Researcher: The surface to be covered is a patch of loops, a short strand and helical segments on the SIS domain-containing protein from Desulfovibrio sp. JC022. Our binder is a helical minibinder of 63 residues.

The target sequence is MQWSSTVSNLNNLLLNIETSGIVANDPDSAFARWVELGAEVQKNDSTIYLIGNGASASMASHFAADLSKNAMVRTRVFTDLSELTAIGNDISFDQIFAVPLQRYARPGDMLVAISSSGNSPNVIAAAKVARRSRVSLITLTGFKADNKLSGLGDINFYVPSNTYGETETCHAGILHHWMDKMENLNGR

The starting binder is GGGSESEDEVKKEIANELRIEYQILINKAARALKKAGASLEEINRVTLKLYLEQLAEVAAALS

This is the structural model for those sequences.
Amino acid sequence: MQWSSTVSNLNNLLLNIETSGIVANDPDSAFARWVELGAEVQKNDSTIYLIGNGASASMASHFAADLSKNAMVRTRVFTDLSELTAIGNDISFDQIFAVPLQRYARPGDMLVAISSSGNSPNVIAAAKVARRSRVSLITLTGFKADNKLSGLGDINFYVPSNTYGETETCHAGILHHWMDKMENLNGR
Amino acid sequence: GGGSESEDEVKKEIANELRIEYQILINKAARALKKAGASLEEINRVTLKLYLEQLAEVAAALS
């Protein structure tokens, strides 16, 4: 595959991301609603949690730092080695995000859950905690449209791609677009 | 009342299950309407209606 075809495919995927949610069924409305929710989190001194596995964990950590540093929003990821290994060893790897989210999340917080397949058990477990805790849930998915995570989000961003590379690249683009809008808020 | 804590836990669990079930229904309806060629206005109207129904059902479960 030529580089130009790779670029064209990414452009087409980004132009054709599908969004769903309450008054969030086109990309611009979904981003506007997500920014509104983020602004309320900031105003209420609440917290944005971000989770994912592998590259999605790296994106979660990266954007937690960007939101904290540049948008003045309280953020947290659950990547501490002691937490991960204690929960993974003593409870299960499926609970590594759900257990600390249950401990720390409060009504009015937000969870951003990133999963290329939308079927990662540890991400789904935390997404269900968010639903039970009145925590706003934003989901980023790919691969098959009927994945479990996409059904749980207040807003879902779906990338219709079957590869990790395309899906992860597009997820980073979505997160950057949201981050740039959050930075342009003058709420501190 | 000695049983109120257990009754409250049951009500909370019912409310949680309603929130999950309705969210799945909302997202499924949105995808189905998009496939059928429905307008953005219709998709938004249906999803909002389902959300308002969820709020009412949750309130009833917690009462």
């Amino acid at each position: 595959m030529q580089w130009s075809s790779t670029v064209s495919n990414l452009n087409n995927l980004l132009l054709n991301i599908e969004t769903s949610g309450i008054v969030a069924n086109d990309p611009d409305s979904a981003f506007a609603r997500w920014v509104e929710l983020g602004a309320e989190v900031q105003k209420n001194d609440s917290t944005i949690y971000l989770i994912g596995n592998g590259a999605s964990a790296s994106m979660a950590s990266h954007f937690a730092a960007d939101l904290s540093k540049n948008a003045m929003v309280r953020t947290r990821v659950f990547t501490d080695l002691s937490e991960l290994t204690a929960i993974g060893n003593d409870i299960s790897f499926d609970q590594i995000f759900a257990v600390p989210l249950q401990r720390y999340a409060r009504p009015g917080d937000m969870l951003v859950a990133i999963s290329s397949s939308g079927n990662s058990p540890n991400v789904i477990a935390a997404a269900k905690v968010a639903r039970r805790s009145r925590v706003s849930l934003i989901t980023l998915t790919g691969f098959k449209a009927d994945n479990k995570l996409s059904g749980l989000g207040d807003i879902n961003f779906y990338v219709p791609s079957n590869t990790y590379g395309e899906t992860e690249t597009c997820h980073a683009g979505i997160l950057h677009h949201w981050m740039d809008k959050m930075e342009n808020l003058n709420g501190r | 009342g000695g049983g109120s804590e257990s009754e409250d836990e049951v009500k909370k669990e019912i409310a949680n299950e309603l929130r999950i079930e309705y969210q799945i229904l909302i997202n499924k309806a949105a995808r189905a309407l998009k496939k059928a060629g429905a307008s953005l206005e219709e998709i938004n109207r249906v999803t909002l209606k389902l959300y308002l129904e969820q709020l009412a059902e949750v309130a009833a479960a917690l009462s």

Modeller: All the structures and binding outcomes here are computed, not measured. Each trial is compared with the parent sequence, meaning the best design so far.

Researcher: Does the binder with Ile43Glu+Gln54Ser hold the target more tightly than the starting design?

Modeller: No, less tightly, by prediction. Both replacements are in the binder's second helix. Neither design has a reliable placement on the target, so contacts cannot explain the loss.

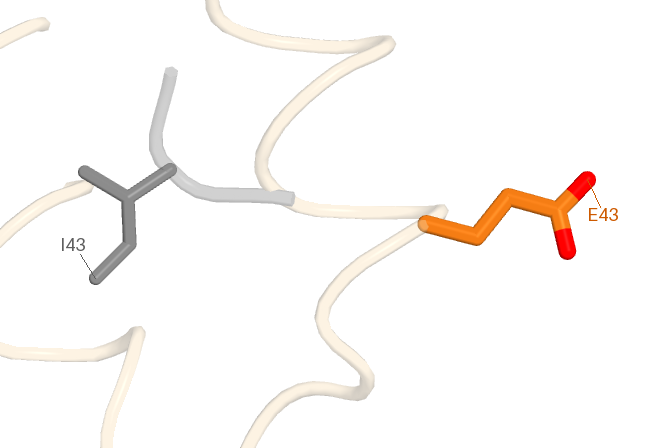
Ile43Glu, with the old binder overlaid on the new pose and the old side chain gray, the new orange; target residues, blue in close-ups, are too distant to appear. Here and below, any dashes link polar atoms that lie close in one sampled model; the text goes by what most predictions agree on, which may be fewer bonds.

Researcher: How does Gln23Glu+Arg31Tyr alter the interaction?

Modeller: The predicted interaction is diminished. The first helix becomes more negative, but the binding position stays uncertain, and neither replacement can be blamed alone.

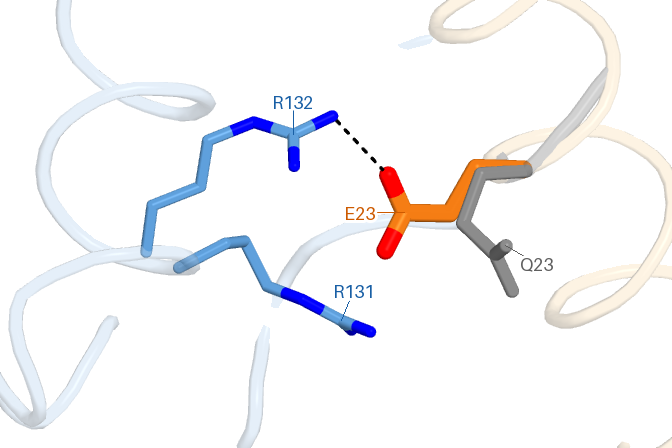
Gln23Glu with target Arg131 and Arg132, binders overlaid.

Researcher: How would you classify the effect of Ala30Leu+Tyr51Glu?

Modeller: Predicted binding is decreased. The first helix gains bulk and the second trades a ring for an acid, with no dependable docking to interpret.

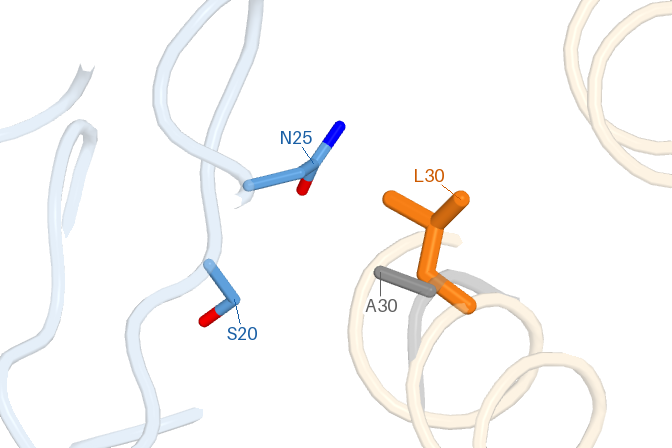
Ala30Leu with target Ser20 and Asn25.

Researcher: Does Ile24Gln+Lys34His bind more tightly?

Modeller: No, it is expected to bind less tightly. The first helix loses a hydrophobic side chain and a positive charge, and its placement remains unresolved.

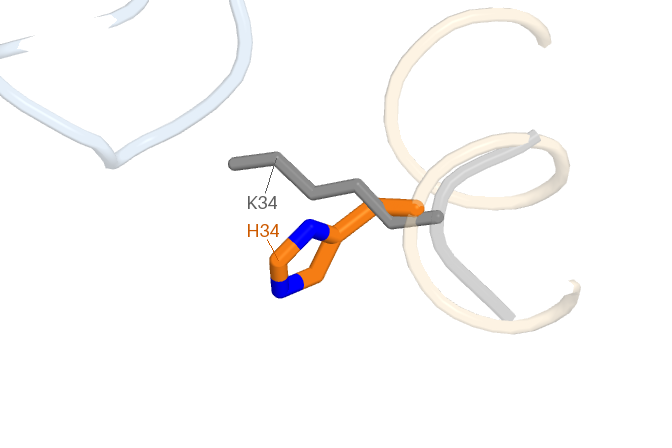
Lys34His, binders overlaid, with no target residue nearby.

Researcher: What does Leu48Val do to the interaction?

Modeller: It leaves the modelled interaction about the same. The smaller valine, in the second helix, only grazes target Ile22 and Val23, and is not kept.

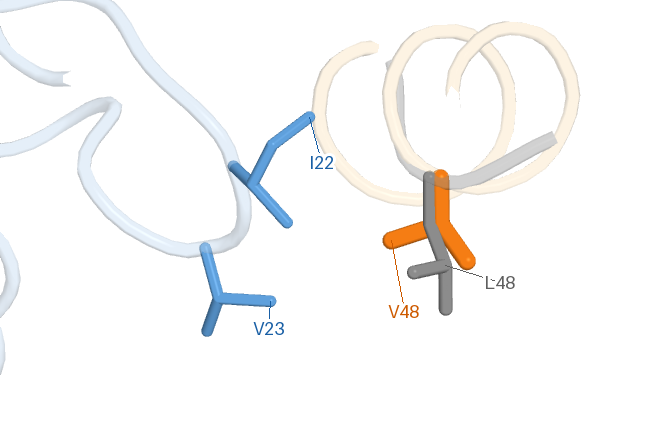
Leu48Val with target Ile22 and Val23.

Researcher: Which way does Arg19Tyr move binding?

Modeller: Computed binding is decreased. An aromatic ring replaces a positive charge on the first helix, with no trustworthy contacts to explain the result.

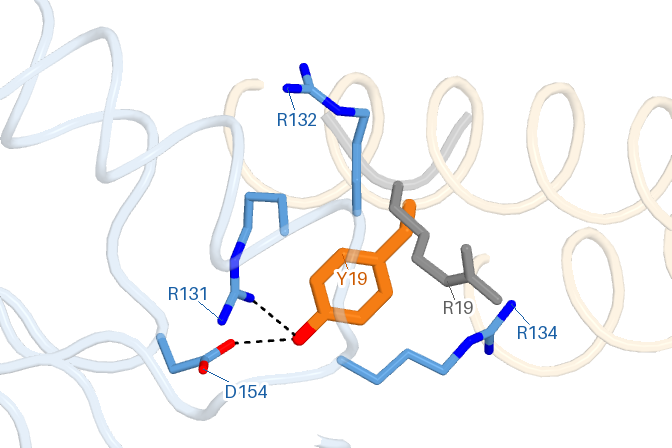
Arg19Tyr with target Arg131, Arg132, Arg134 and Asp154.

Researcher: Is Ile43His a tighter binder?

Modeller: No, a weaker one in the prediction. Histidine makes this second-helix site more polar, but the binder is still not clearly placed.

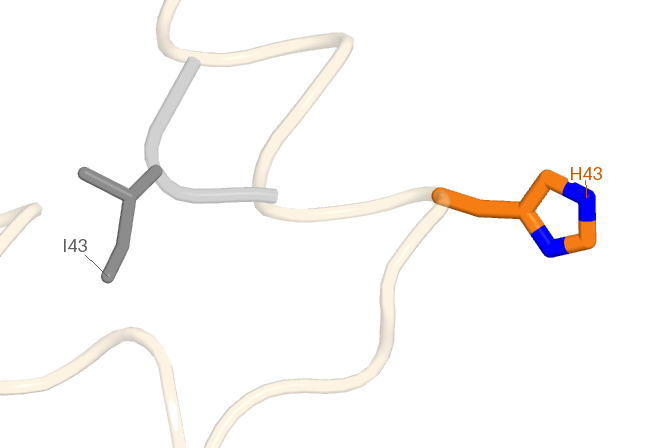
Ile43His, binders overlaid, with no target residue in range.

Researcher: How does Arg19Asn+Ile24Leu change the interaction?

Modeller: The modelled interaction is diminished. The pair removes a charge and reshapes a hydrophobic side chain on the first helix. Without a settled complex, the cause is unclear.

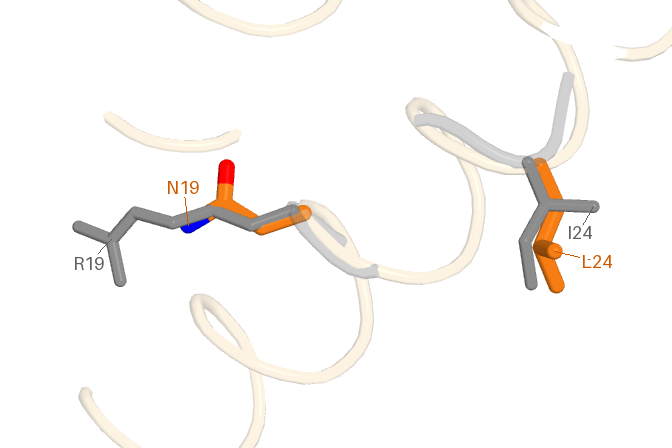
Arg19Asn+Ile24Leu, binders overlaid, with no target residue close enough to draw.

Researcher: Is binding increased, decreased or unchanged with Asn16Trp+Thr47Leu?

Modeller: Decreased, by prediction. Each helix swaps a polar residue for a larger hydrophobic one, again without reliable contacts. The starting design remains the parent sequence.

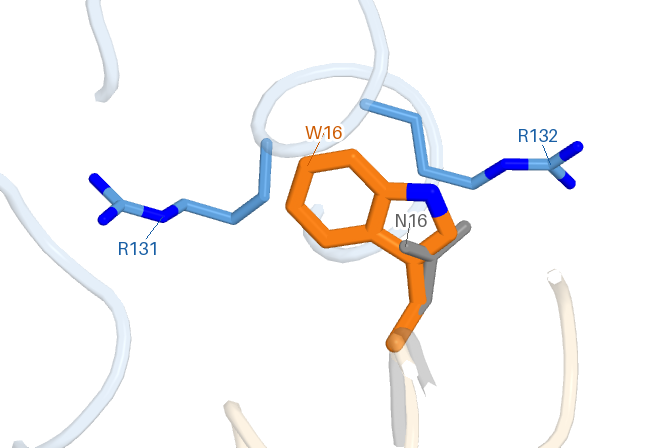
Asn16Trp with target Arg131 and Arg132, binders overlaid.

Researcher: Does Arg19Asp bind more tightly than the parent sequence?

Modeller: Yes, it is predicted to bind far more tightly. The binder now takes a defined position, with its Asp19 forming a salt bridge to target Arg131. The old arginine probably met repulsion from this patch, which also holds target Arg132 and Arg134. Since tyrosine does not help, removing the positive charge seems insufficient without adding a negative one. Asp19 is carried forward.

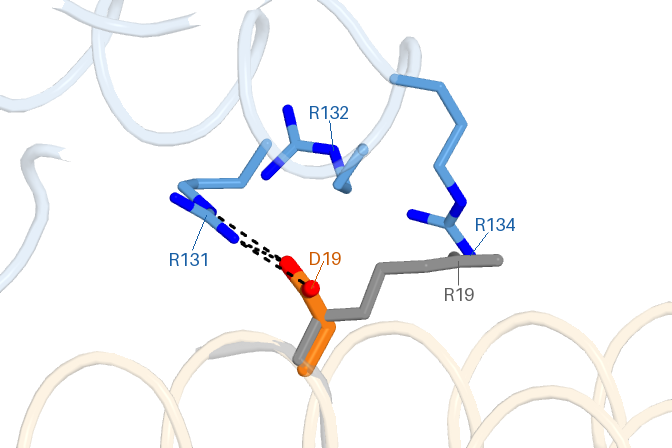
Arg19Asp with target Arg131, Arg132 and Arg134.

Researcher: How does Gln23Phe affect the interaction?

Modeller: The predicted interaction is greatly diminished. Gln23, one turn along from Asp19, hydrogen-bonds to target Arg131 and the Gly153 backbone, and rests against both residues and Leu152. With phenylalanine, the placement becomes uncertain. The ring cannot make those bonds and may be too bulky.

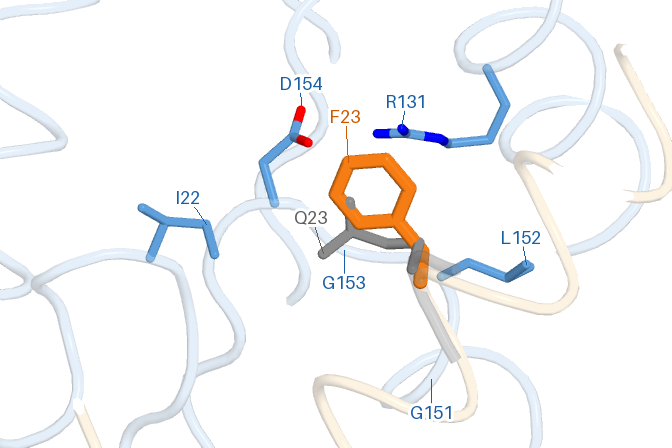
Gln23Phe with target Ile22, Arg131 and Gly151 through Asp154.

Researcher: How do you classify Leu40Ala?

Modeller: Computed binding is decreased. Leu40, on the second helix, lies against target Asn25 and Asp26, whereas alanine only brushes Asp26. Binder Asn44 gains contact with target Val23, but binder Asn16 and Asn27 lose hydrogen bonds to target Arg134 and Ser20, respectively. Leucine's reach probably helps seat the binder on this loop.

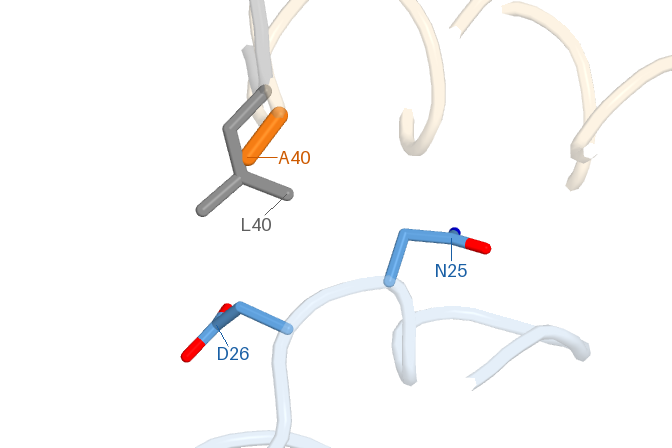
Leu40Ala with target Asn25 and Asp26.

Researcher: Does Val58Trp tighten binding?

Modeller: No, predicted binding is far weaker. Val58, late in the second helix, just reaches target Arg134, while tryptophan finds no lasting contact. Hydrogen bonds from binder Asn16 to target Arg134 and from binder Lys34 to the target's Thr19 backbone disappear. The large ring may shift how the helices sit.

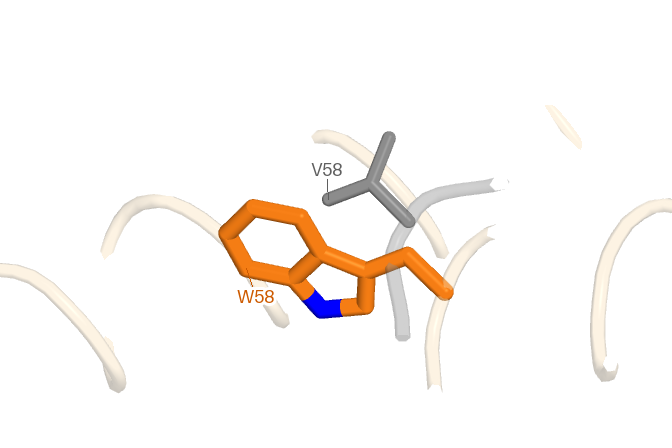
Val58Trp, binders overlaid, with no target residue nearby.

Researcher: What happens to the interaction with Leu52Tyr?

Modeller: The modelled interaction is enhanced. Neither side chain at this second-helix position touches the target consistently, and binder Lys34 loses its bond to the target's Thr19 backbone, so the contacts do not explain the gain. Tyr52 joins the parent sequence.

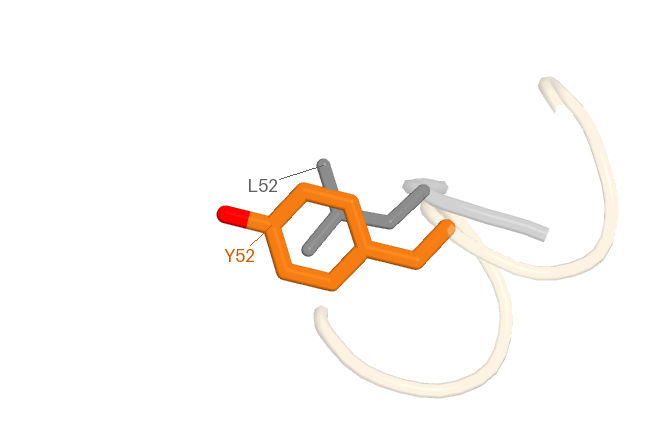
Leu52Tyr, with no target residue in range.

Researcher: What is the effect of Asp19Asn on binding?

Modeller: Predicted binding is sharply decreased. Asparagine cannot form the salt bridge to target Arg131, and the binder loses its defined position. The two side chains are nearly the same size, which points to charge as the important property.

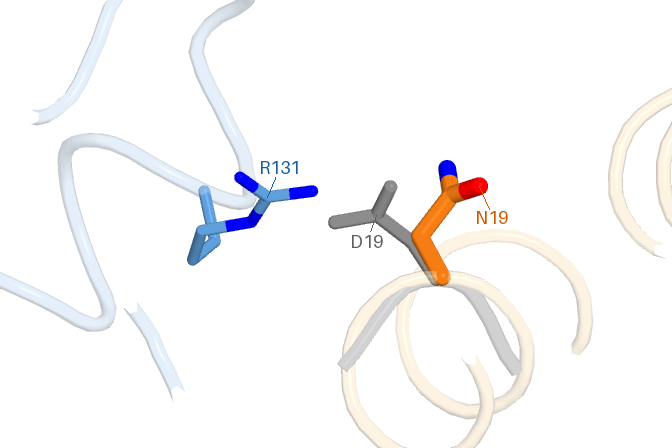
Asp19Asn with target Arg131.

Researcher: Does Leu40Ser bind more tightly?

Modeller: No, less tightly, as modelled. Serine touches and hydrogen-bonds to target Asp26 but gives up leucine's contact with Asn25. Binder Asn44 gains contact with target Val23 and a bond to the Ala24 backbone, while binder Asn27 trades its bond to target Ser20 for the Gly21 backbone. Together with alanine, this suggests that bulk matters here and extra hydrogen bonds do not replace it.

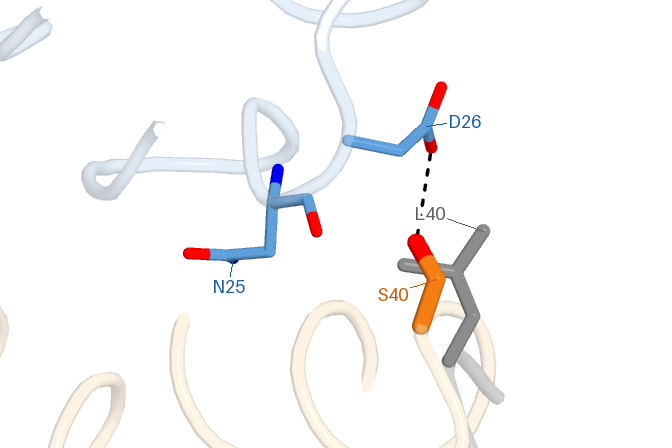
Leu40Ser with target Asn25 and Asp26.

Researcher: How does Asn27Ala+Arg31Ala alter the interaction?

Modeller: The computed interaction is greatly diminished. On the parent sequence's first helix, Asn27 hydrogen-bonds to target Ser20 and the backbones of Ser150, Gly151 and Gly153. Binder Arg31 forms a salt bridge with target Glu18 and leans on Ala145. Alanine side chains cannot supply those polar links, which may be why the docking becomes unreliable, though the two losses cannot be separated.

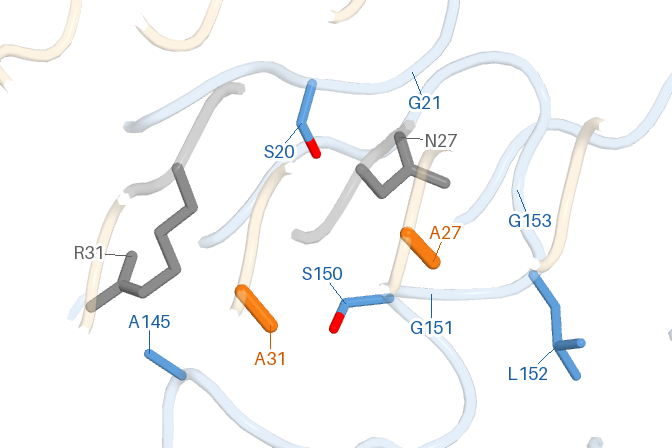
Asn27Ala+Arg31Ala with target Ser20, Gly21, Ala145 and Ser150 through Gly153.

Researcher: How would you classify Asn16Asp+Ala30Ser?

Modeller: Predicted binding is increased, and both first-helix replacements are kept. Asp16 retains asparagine's contact with target Arg132 and adds a salt bridge to Arg134. Where binder Ala30 only skims target Ser20 and Asn25, serine sits against the former and hydrogen-bonds to the latter. Binder Lys34 regains its bond to the target's Thr19 backbone and meets Asn25, while binder Arg31 loses its bridge to target Glu18. Either replacement, or both, could account for the gain.

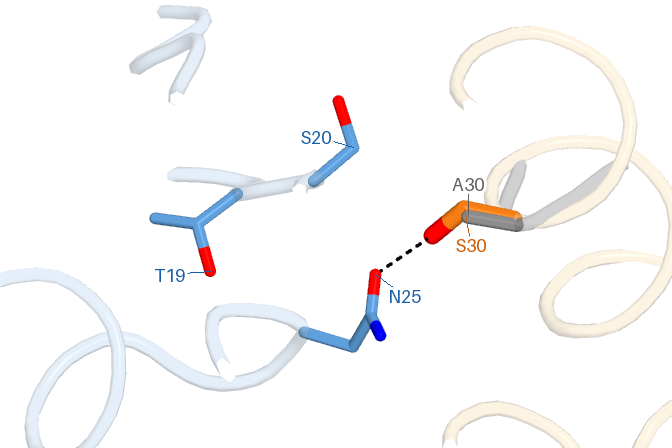
Ala30Ser with target Thr19, Ser20 and Asn25.

Researcher: Which design is best overall?

Modeller: The one carrying Asn16Asp+Arg19Asp+Ala30Ser+Leu52Tyr. It is predicted to bind far better than the start, with a confidently modelled interface.

Its sequence is GGGSESEDEVKKEIADELDIEYQILINKASRALKKAGASLEEINRVTLKLYYEQLAEVAAALS

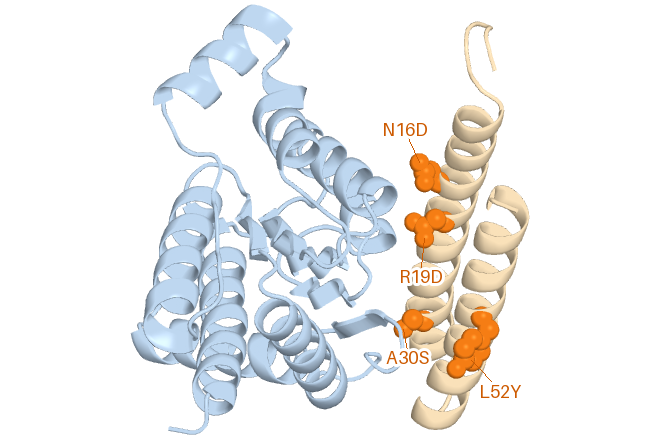
The final complex, with the target pale blue, the binder pale orange and side chains that differ from the start as orange spheres.

Researcher: What does this target want from a binder?

Modeller: The predictions favor a first helix that presents acids to the target's arginines. The clearest case is binder Asp19 opposite target Arg131, with Asp16 opposite target Arg134 supported only as part of a pair. They also favor hydrogen-bonding side chains along that helix: Gln23 for target Arg131 and Gly153 and, on evidence from paired replacements, Asn27 and Ser30 around target Ser20.

On the second helix, they favor leucine's bulk at position 40, against target Asn25 and Asp26, and tyrosine at 52 for reasons that remain unclear. They disfavor a neutral or positive residue at binder position 19, large aromatic rings at 23 or 58, small side chains at 40, and trimming 27 and 31 to alanine together.